A tyrosine stood amid a run of leucine, valine and isoleucine side chains near the C-terminus of the target, a DUF2470 domain-containing protein. This helical stretch was acidic at one end and largely hydrophobic along the rest, and a 79-residue minibinder was modelled against it. All the effects on binding described here, like the structures behind them, were computed rather than measured.

The target sequence was: MYSRKVNDPISPHSERLVSYMNTHPATILGYAKYYGETRSAVSARMVDIDSNGFVVEVEEENGSKSEVHIKFKIRLRSYEEVRPTLTRMAQEAEDALGLVKYICIIFINCYLY

The starting binder was: NPPSESEEERKAENILTTKETLKELIKKLKERELPLDEEALKAVREFLEAADRGDMEKMREKAMIVMAGVMKIIASLSQ

Modelled complex:
């Protein structure tokens, strides 16, 4: 028995969605760093998306490339759920990574001076 | 040995930069409606007071409390 993306409401739109999302490279990198736990990633691009999640190709500072699979918390049921879900995830990643950045700077300045 | 004049200038600049970074952190938390708990808020005030008098030891102490409060917020984002 084979498994395919049959009846996935999002996978038929993957090429268009990926193309659009890759015009926002900072956002894709944020997904990789926060959800993919690849804090050392220096660049990233989205490769594929369906109702279960999306795949990001990351490049690390040392030139290593890998794919990171990021799952949605709940499988998406319709195409209309994509934009709100990706927007919420982007905001969460941005908030968390931004707060960590401030903390690190404060800590370094207080302890390493 | 007392610090040189340029060392004192670097200390003052470091403290100023750290105060500005803390203020930006607080501004970001307010913009995103991510409130620090009371203990962390008190530590922010005490940090700024220590910074005004150049008390690095107190600044370090209060920075740890602020960091713990922010880490609680970060943990809550992934609910």

The binder met the target mainly through the first and third of its three helices. Helix 1 lay along that tyrosine, target Tyr102, and its neighbours Ile105, Ile106 and Asn109, while helix 3 covered target Leu99, Ile103, Phe107 and Tyr111. Each trial edited the best binder so far, called the reference, and was judged against it.

Trial 1 combined p.Arg10Thr, p.Thr17Val and p.Arg60Met, and the design ranked worse. Binder Arg60, in helix 3, had formed hydrogen bonds with target Cys110 and Tyr111. Methionine stayed against both and reached target Phe107, but those bonds disappeared. Binder positions 10 and 17 remained marginal to the interface. No single edit could be blamed, and all were discarded.

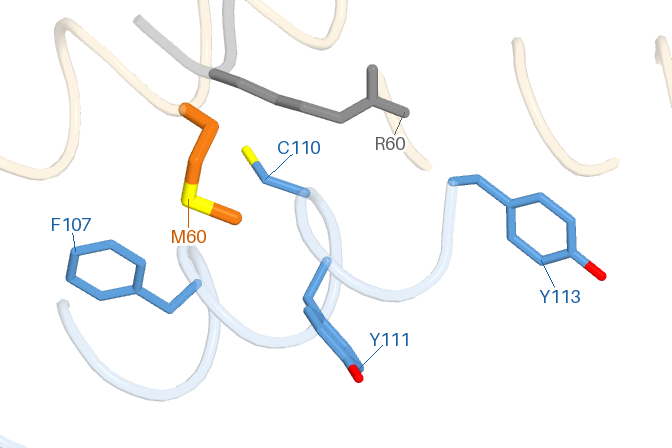
The p.Arg60Met edit, with the old side chain in gray, the new one in orange, and target Phe107, Cys110, Tyr111 and Tyr113 in blue. Throughout, dashed lines are the polar contacts of just the one model drawn; a bond that most other predictions lack is treated as absent in the text.

With p.Leu29Met in trial 2, predicted affinity decreased. Either side chain rested on target Leu99 from helix 1. Binder Leu25 now reached that leucine too, but binder Lys11 and Arg32 lost their packing with target Tyr113 and Gln91, respectively. Branched leucine may have fitted better than the more flexible methionine, and it was retained.

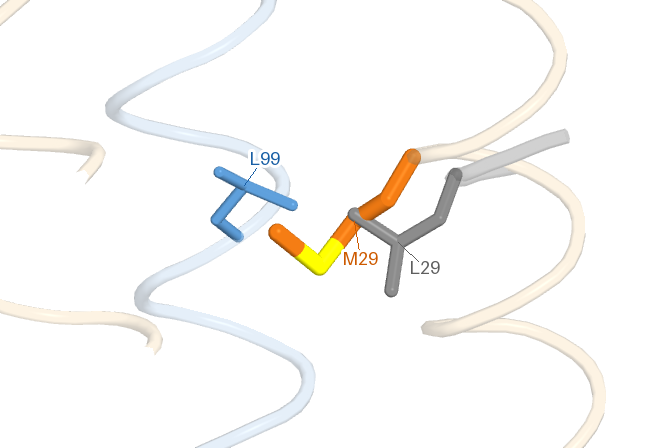
The p.Leu29Met edit beside target Leu99.

Trial 3 introduced p.Glu7Lys, which left the ranking about the same. Binder Glu7, early in helix 1, had shared a backbone hydrogen bond with target Tyr113, whereas lysine found no lasting partner. Binder Lys11 also stopped leaning on that tyrosine, suggesting that these peripheral contacts mattered little. The starting design remained the reference.

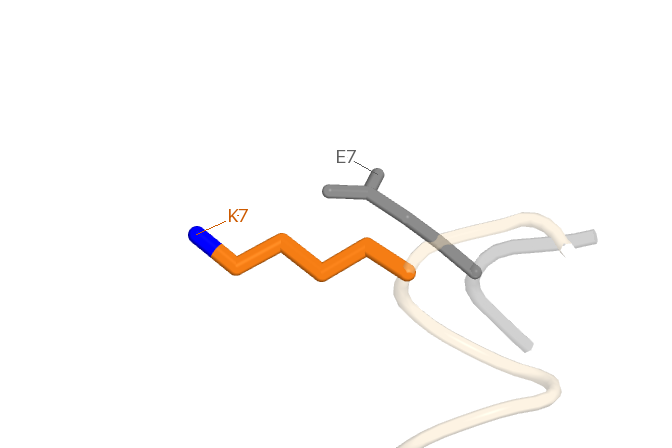
The p.Glu7Lys edit, with no target residue near enough to be drawn.

In trial 4, the p.Met67Ile variant was predicted to bind better. This helix 3 position lay against target Ile103 and Phe107 both before and after, so the contacts did not explain the gain. A side chain shorter than methionine may simply have been easier to accommodate. The variant became the reference.

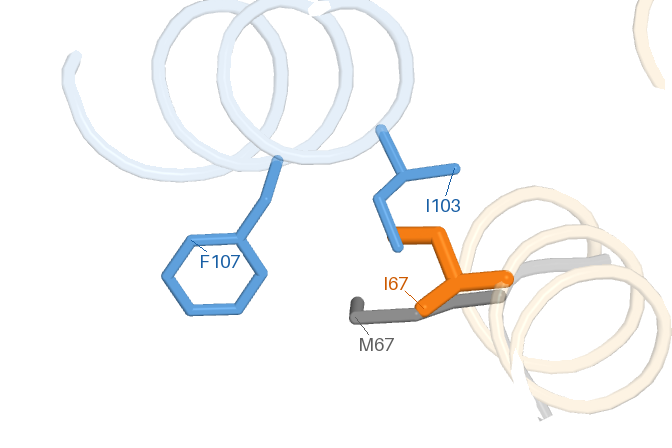
The p.Met67Ile edit with target Ile103 and Phe107.

Trial 5 made the edit p.Lys28Phe, and predicted affinity increased. In helix 1, the lysine had contacted only target Tyr102, but the phenyl ring spread over Asp95, Gly98 and Leu99 as well. Glycine leaves a hollow on a helix surface, and a flat hydrophobic ring plausibly filled it. Binder Arg32 also gained a salt bridge with target Glu94, and binder Leu34 met target Asp95. Although binder Asn14 and Thr18 lost their hydrogen bonds to target Asn109, the edit was carried forward.

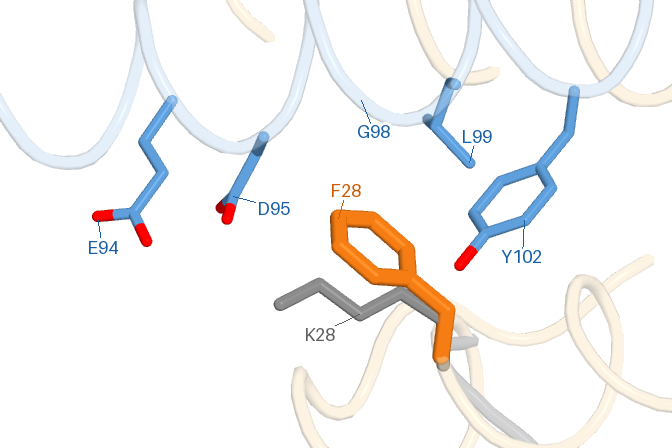
The p.Lys28Phe edit with target Glu94, Asp95, Gly98, Leu99 and Tyr102.

Trial 6 brought together p.Leu29Ala, p.Ala63Lys and p.Ser78Val, and the result ranked far worse. In the reference, binder Leu29 had rested on target Leu99, Ala63 had grazed target Ile106 and Cys110, and Ser78 had shared a backbone hydrogen bond with target Lys73. The variant could not be placed reliably on the target, so its contacts were unknown. Trimming a hydrophobic side chain or crowding a charge against a nonpolar surface might each have contributed. None of the edits was kept.

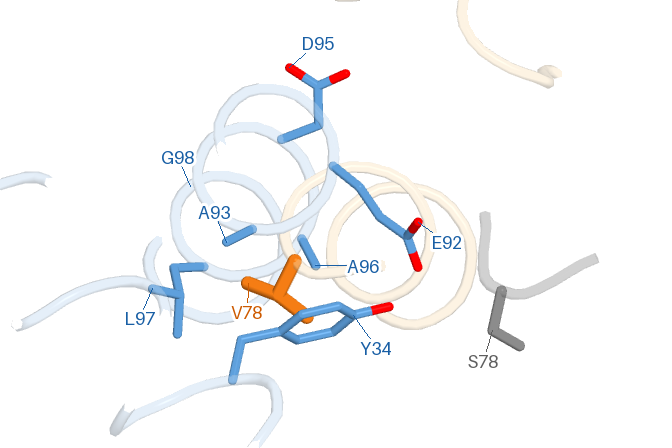
The p.Ser78Val edit, with the variant laid onto the earlier design's pose, near target Tyr34, Glu92, Asp95 and Ala96.

After p.Leu77Val in trial 7, the design was predicted to bind worse. Binder Leu77, at the end of helix 3, had spanned target Glu92, Asp95 and Ala96. Valine, shorter by one carbon, no longer reached the alanine. New contacts from binder Ile73 to target Leu99 and from binder Ser78 to target Tyr34 apparently did not compensate, and the reference stood.

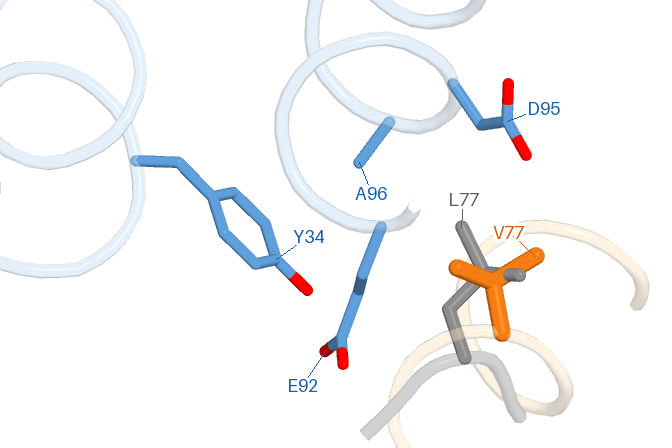
The p.Leu77Val edit among target Tyr34, Glu92, Asp95 and Ala96.

Trial 8 tested p.Arg32Pro, and predicted affinity decreased. Binder Arg32 had formed salt bridges with target Glu94 and Asp95, while proline made no persistent contact. The loss of charge pairing was a likely cause, though proline, which lacks a backbone amide hydrogen, could also have disturbed the end of helix 1. The arginine stayed.

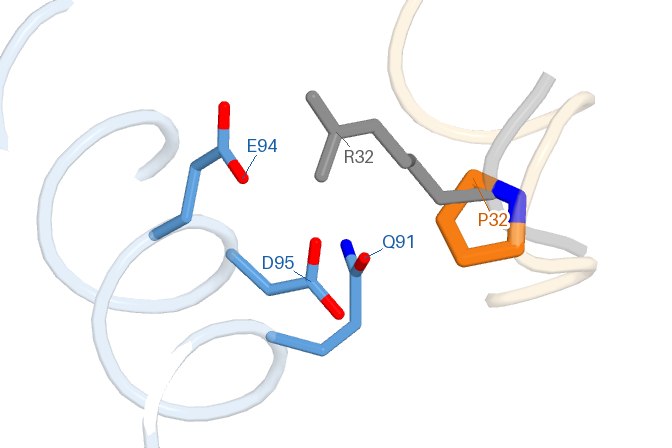
The p.Arg32Pro edit opposite target Gln91, Glu94 and Asp95.

Trial 9 joined p.Asn14Met, p.Phe47Tyr and p.Met71Arg, with little change in predicted affinity. Binder Met14 added target Asn109 to that position's contact with Tyr113. Meanwhile binder Tyr47 lost the contact that phenylalanine had made with target Cys110, and binder Arg71 only skimmed target Ile103, where methionine had been seated. Gains and losses may have cancelled, or each may have been small. The reference was unchanged.

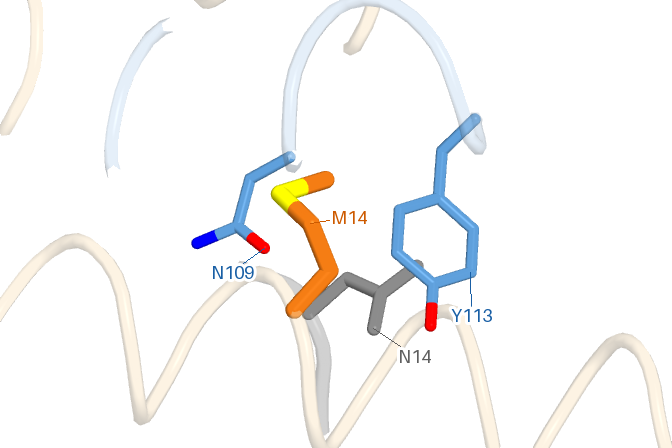
The p.Asn14Met edit beside target Asn109 and Tyr113.

In trial 10, a design carrying p.Arg10Met, p.Thr21Phe and p.Ile74Met ranked worse. Binder Met10 engaged target Tyr113, and binder Met74 extended from target Leu99 to Val100 and Ile103. However, binder Phe21 lacked the threonine's contact with target Ile106, which binder Thr18 also lost. The bulky ring may have held helix 1 away from the target there, but its effect was not isolated. The set was dropped.

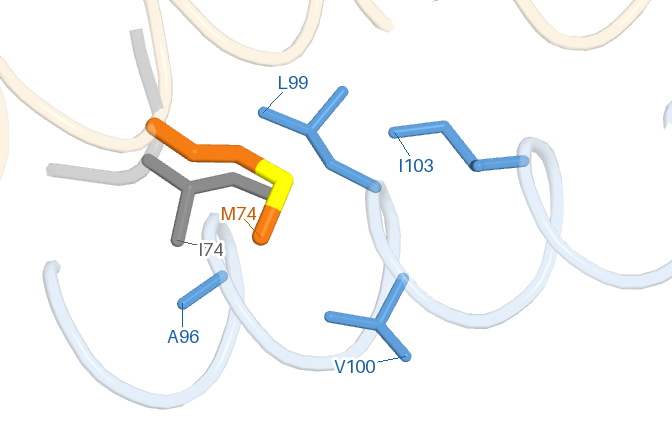
The p.Ile74Met edit with target Ala96, Leu99, Val100 and Ile103.

Trial 11 made p.Arg10Val alone, and the variant ranked about level with the reference. The arginine had only brushed target Tyr113, and valine kept no regular contact, so there was probably little to lose at this edge of helix 1. The edit was not adopted.

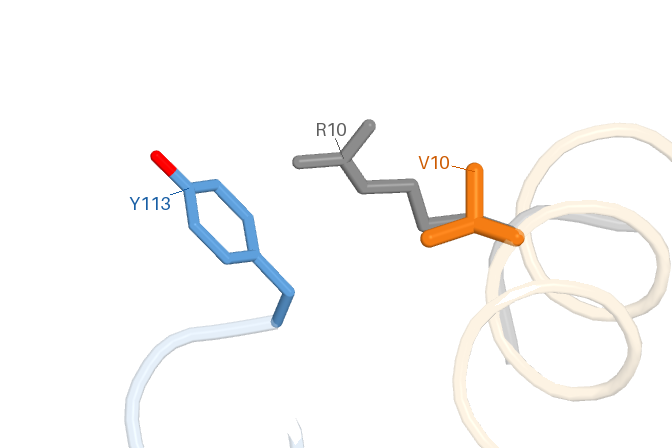
The p.Arg10Val edit near target Tyr113.

With p.Ile67Ser in trial 12, predicted affinity was essentially unchanged. Serine still met target Ile103 and Phe107. Elsewhere, binder Asn14 and Thr18 recovered hydrogen bonds to target Asn109, while contacts with target Tyr111 thinned. That a small polar residue served about as well suggested that the gain in trial 4 owed more to compactness than to hydrophobicity. Isoleucine remained in the reference.

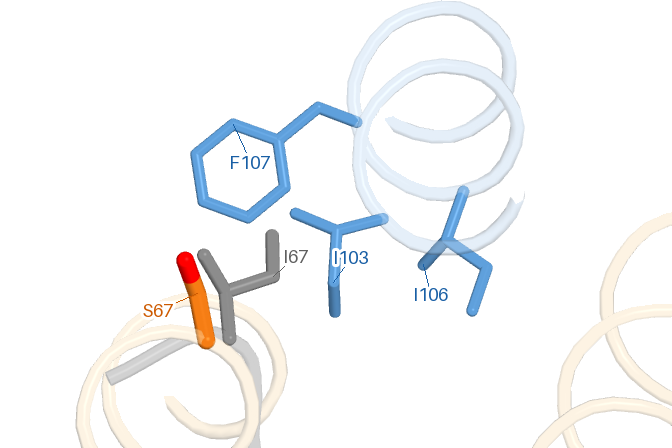
The p.Ile67Ser edit with target Ile103, Ile106 and Phe107.

Trial 13 introduced p.Arg60Val, and the design was predicted to bind about as well as before. Valine stayed against target Cys110 but gave up the arginine's hydrogen bonds and its contact with target Tyr111. Those bonds therefore looked dispensable, which cautioned against blaming trial 1 on their loss alone. The reference kept Arg60.

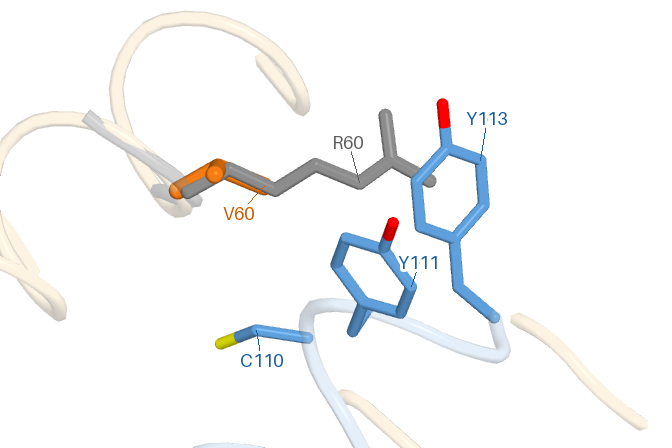
The p.Arg60Val edit beside target Cys110, Tyr111 and Tyr113.

In trial 14, p.Gln79Glu made no appreciable difference to the ranking. The binder's C-terminal residue had only glancing contact with target Lys73 in either form. Glutamate can pair with lysine, but no salt bridge appeared, perhaps because the chain end was mobile. Glutamine was retained.

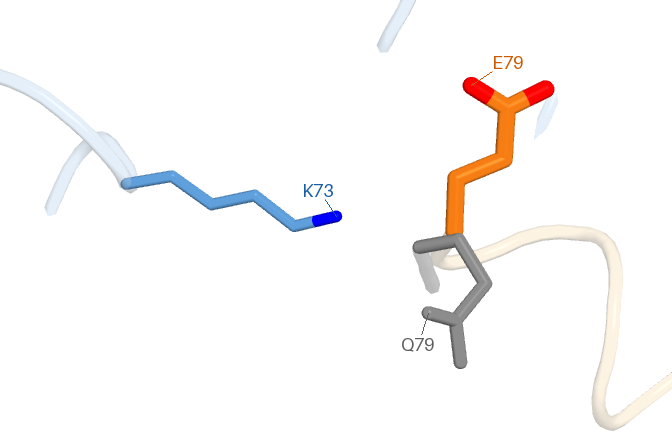
The p.Gln79Glu edit near target Lys73.

Trial 15 combined p.Leu22Ser, p.Arg32Phe and p.Ala63Val, and predicted affinity decreased sharply. Binder Phe32 could not replace the salt bridges to target Glu94 and Asp95, and binder Phe28 slipped off target Gly98. Binder Ser22, like the leucine, hardly reached target Ile106, while binder Val63 moved into contact with target Cys110. The lost charge echoed trial 8, although the other edits might also have upset the packing of the binder's own helices. All were rejected.

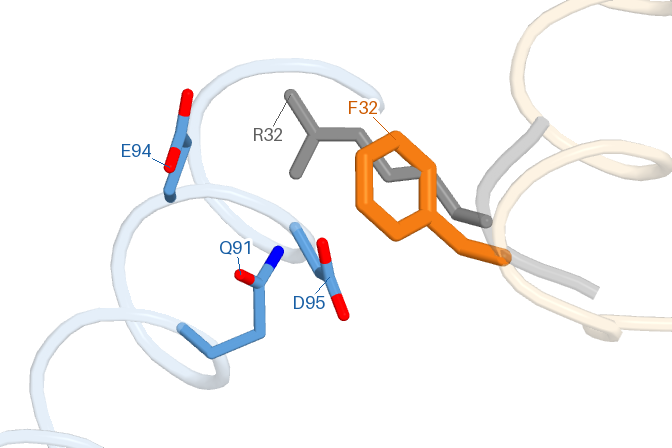
The p.Arg32Phe edit opposite target Gln91, Glu94 and Asp95.

Trial 16 combined p.Lys11Met, p.Thr18Ala and p.Leu77Ile, and the design ranked better. Binder position 11 had no stable partner before or after. Binder Ala18 touched target Ile106 more lightly than threonine had, and binder Leu22 now settled against that residue. Binder Ile77 preserved the contacts with target Glu92, Asp95 and Ala96, including the one valine had lost. Binder Met56 and Ile73 also gained contacts with target Cys110 and Leu99, respectively. The helices may have seated more closely, but no one edit could be credited, and together they formed the new reference.

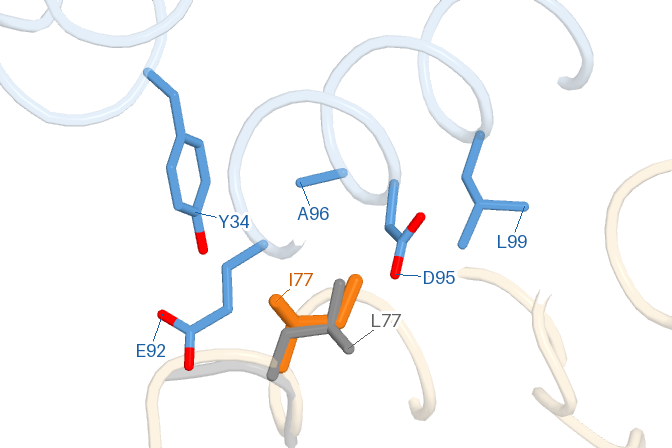
The p.Leu77Ile edit among target Tyr34, Glu92, Asp95, Ala96 and Leu99.

After p.Leu34Tyr in trial 17, predicted affinity held roughly steady. From the loop after helix 1, tyrosine kept the leucine's contact with target Asp95 and added a hydrogen bond to it. Binder Arg32, however, lost its salt bridge with target Glu94, so one polar interaction may have been traded for another. Leucine stayed.

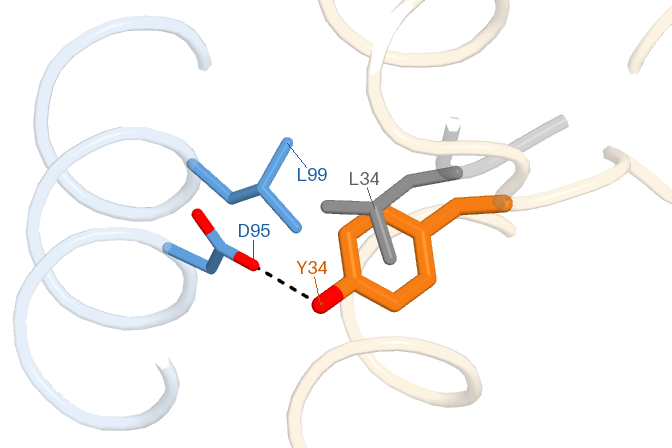
The p.Leu34Tyr edit beside target Asp95 and Leu99.

Trial 18 tested p.Arg10Tyr, which ranked much the same as the reference. Neither side chain held on to the target, in keeping with the indifference to valine at this position. The edit was not carried forward.

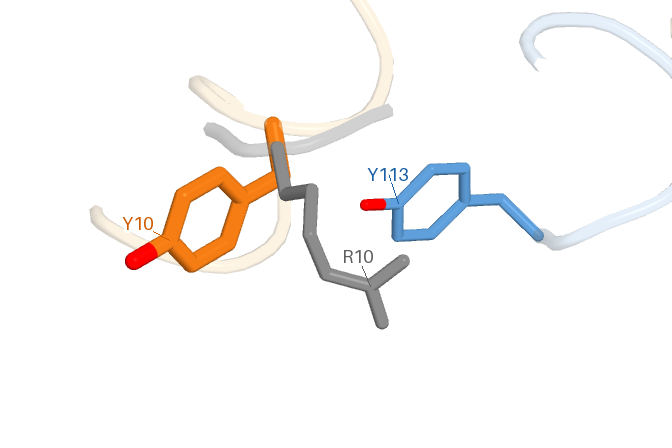
The p.Arg10Tyr edit near target Tyr113.

The best design overall was that of trial 16, carrying p.Lys11Met, p.Thr18Ala, p.Lys28Phe, p.Met67Ile and p.Leu77Ile. It ranked far better than the starting binder, and its interface was predicted with confidence.

Its sequence was: NPPSESEEERMAENILTAKETLKELIKFLKERELPLDEEALKAVREFLEAADRGDMEKMREKAMIVIAGVMKIIASISQ

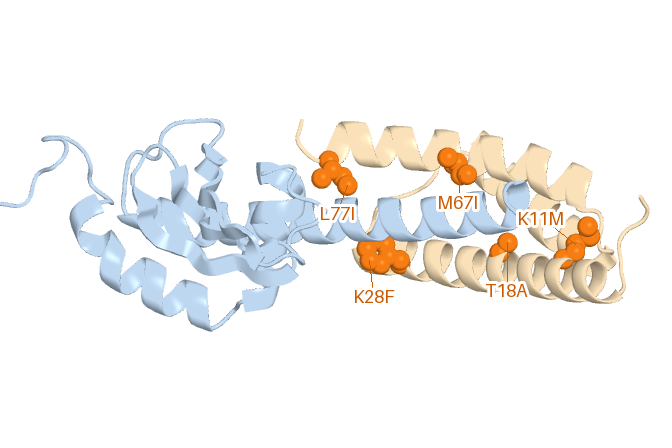
The whole final complex, with the target in pale blue, the binder in pale orange and the side chains that differ from the start as orange spheres.

Taken together, the predictions favored a binder that covered the target's hydrophobic helix and placed a positive charge at its acidic end. On binder helix 1, they favored phenylalanine at position 28, over target Gly98 and Tyr102; leucine at 29, against target Leu99; and arginine at 32, paired with target Glu94 and Asp95. On helix 3, they favored a side chain more compact than methionine at 67, beside target Ile103 and Phe107, and leucine or isoleucine at 77, long enough to reach target Ala96. Binder Thr21, Leu25, Met64, Val70 and Ile74 supplied much of the remaining contact, though none was tested alone.

Single edits at binder positions 7, 10, 34, 60 and 79 made little predicted difference, even when hydrogen bonds came or went. The predictions disfavored removing the arginine at 32, shortening 77 to valine and placing methionine at 29. Less certainly, because these edits came only in groups, they also argued against a bulky ring at 21, serine at 22 and side chains larger than alanine at 63.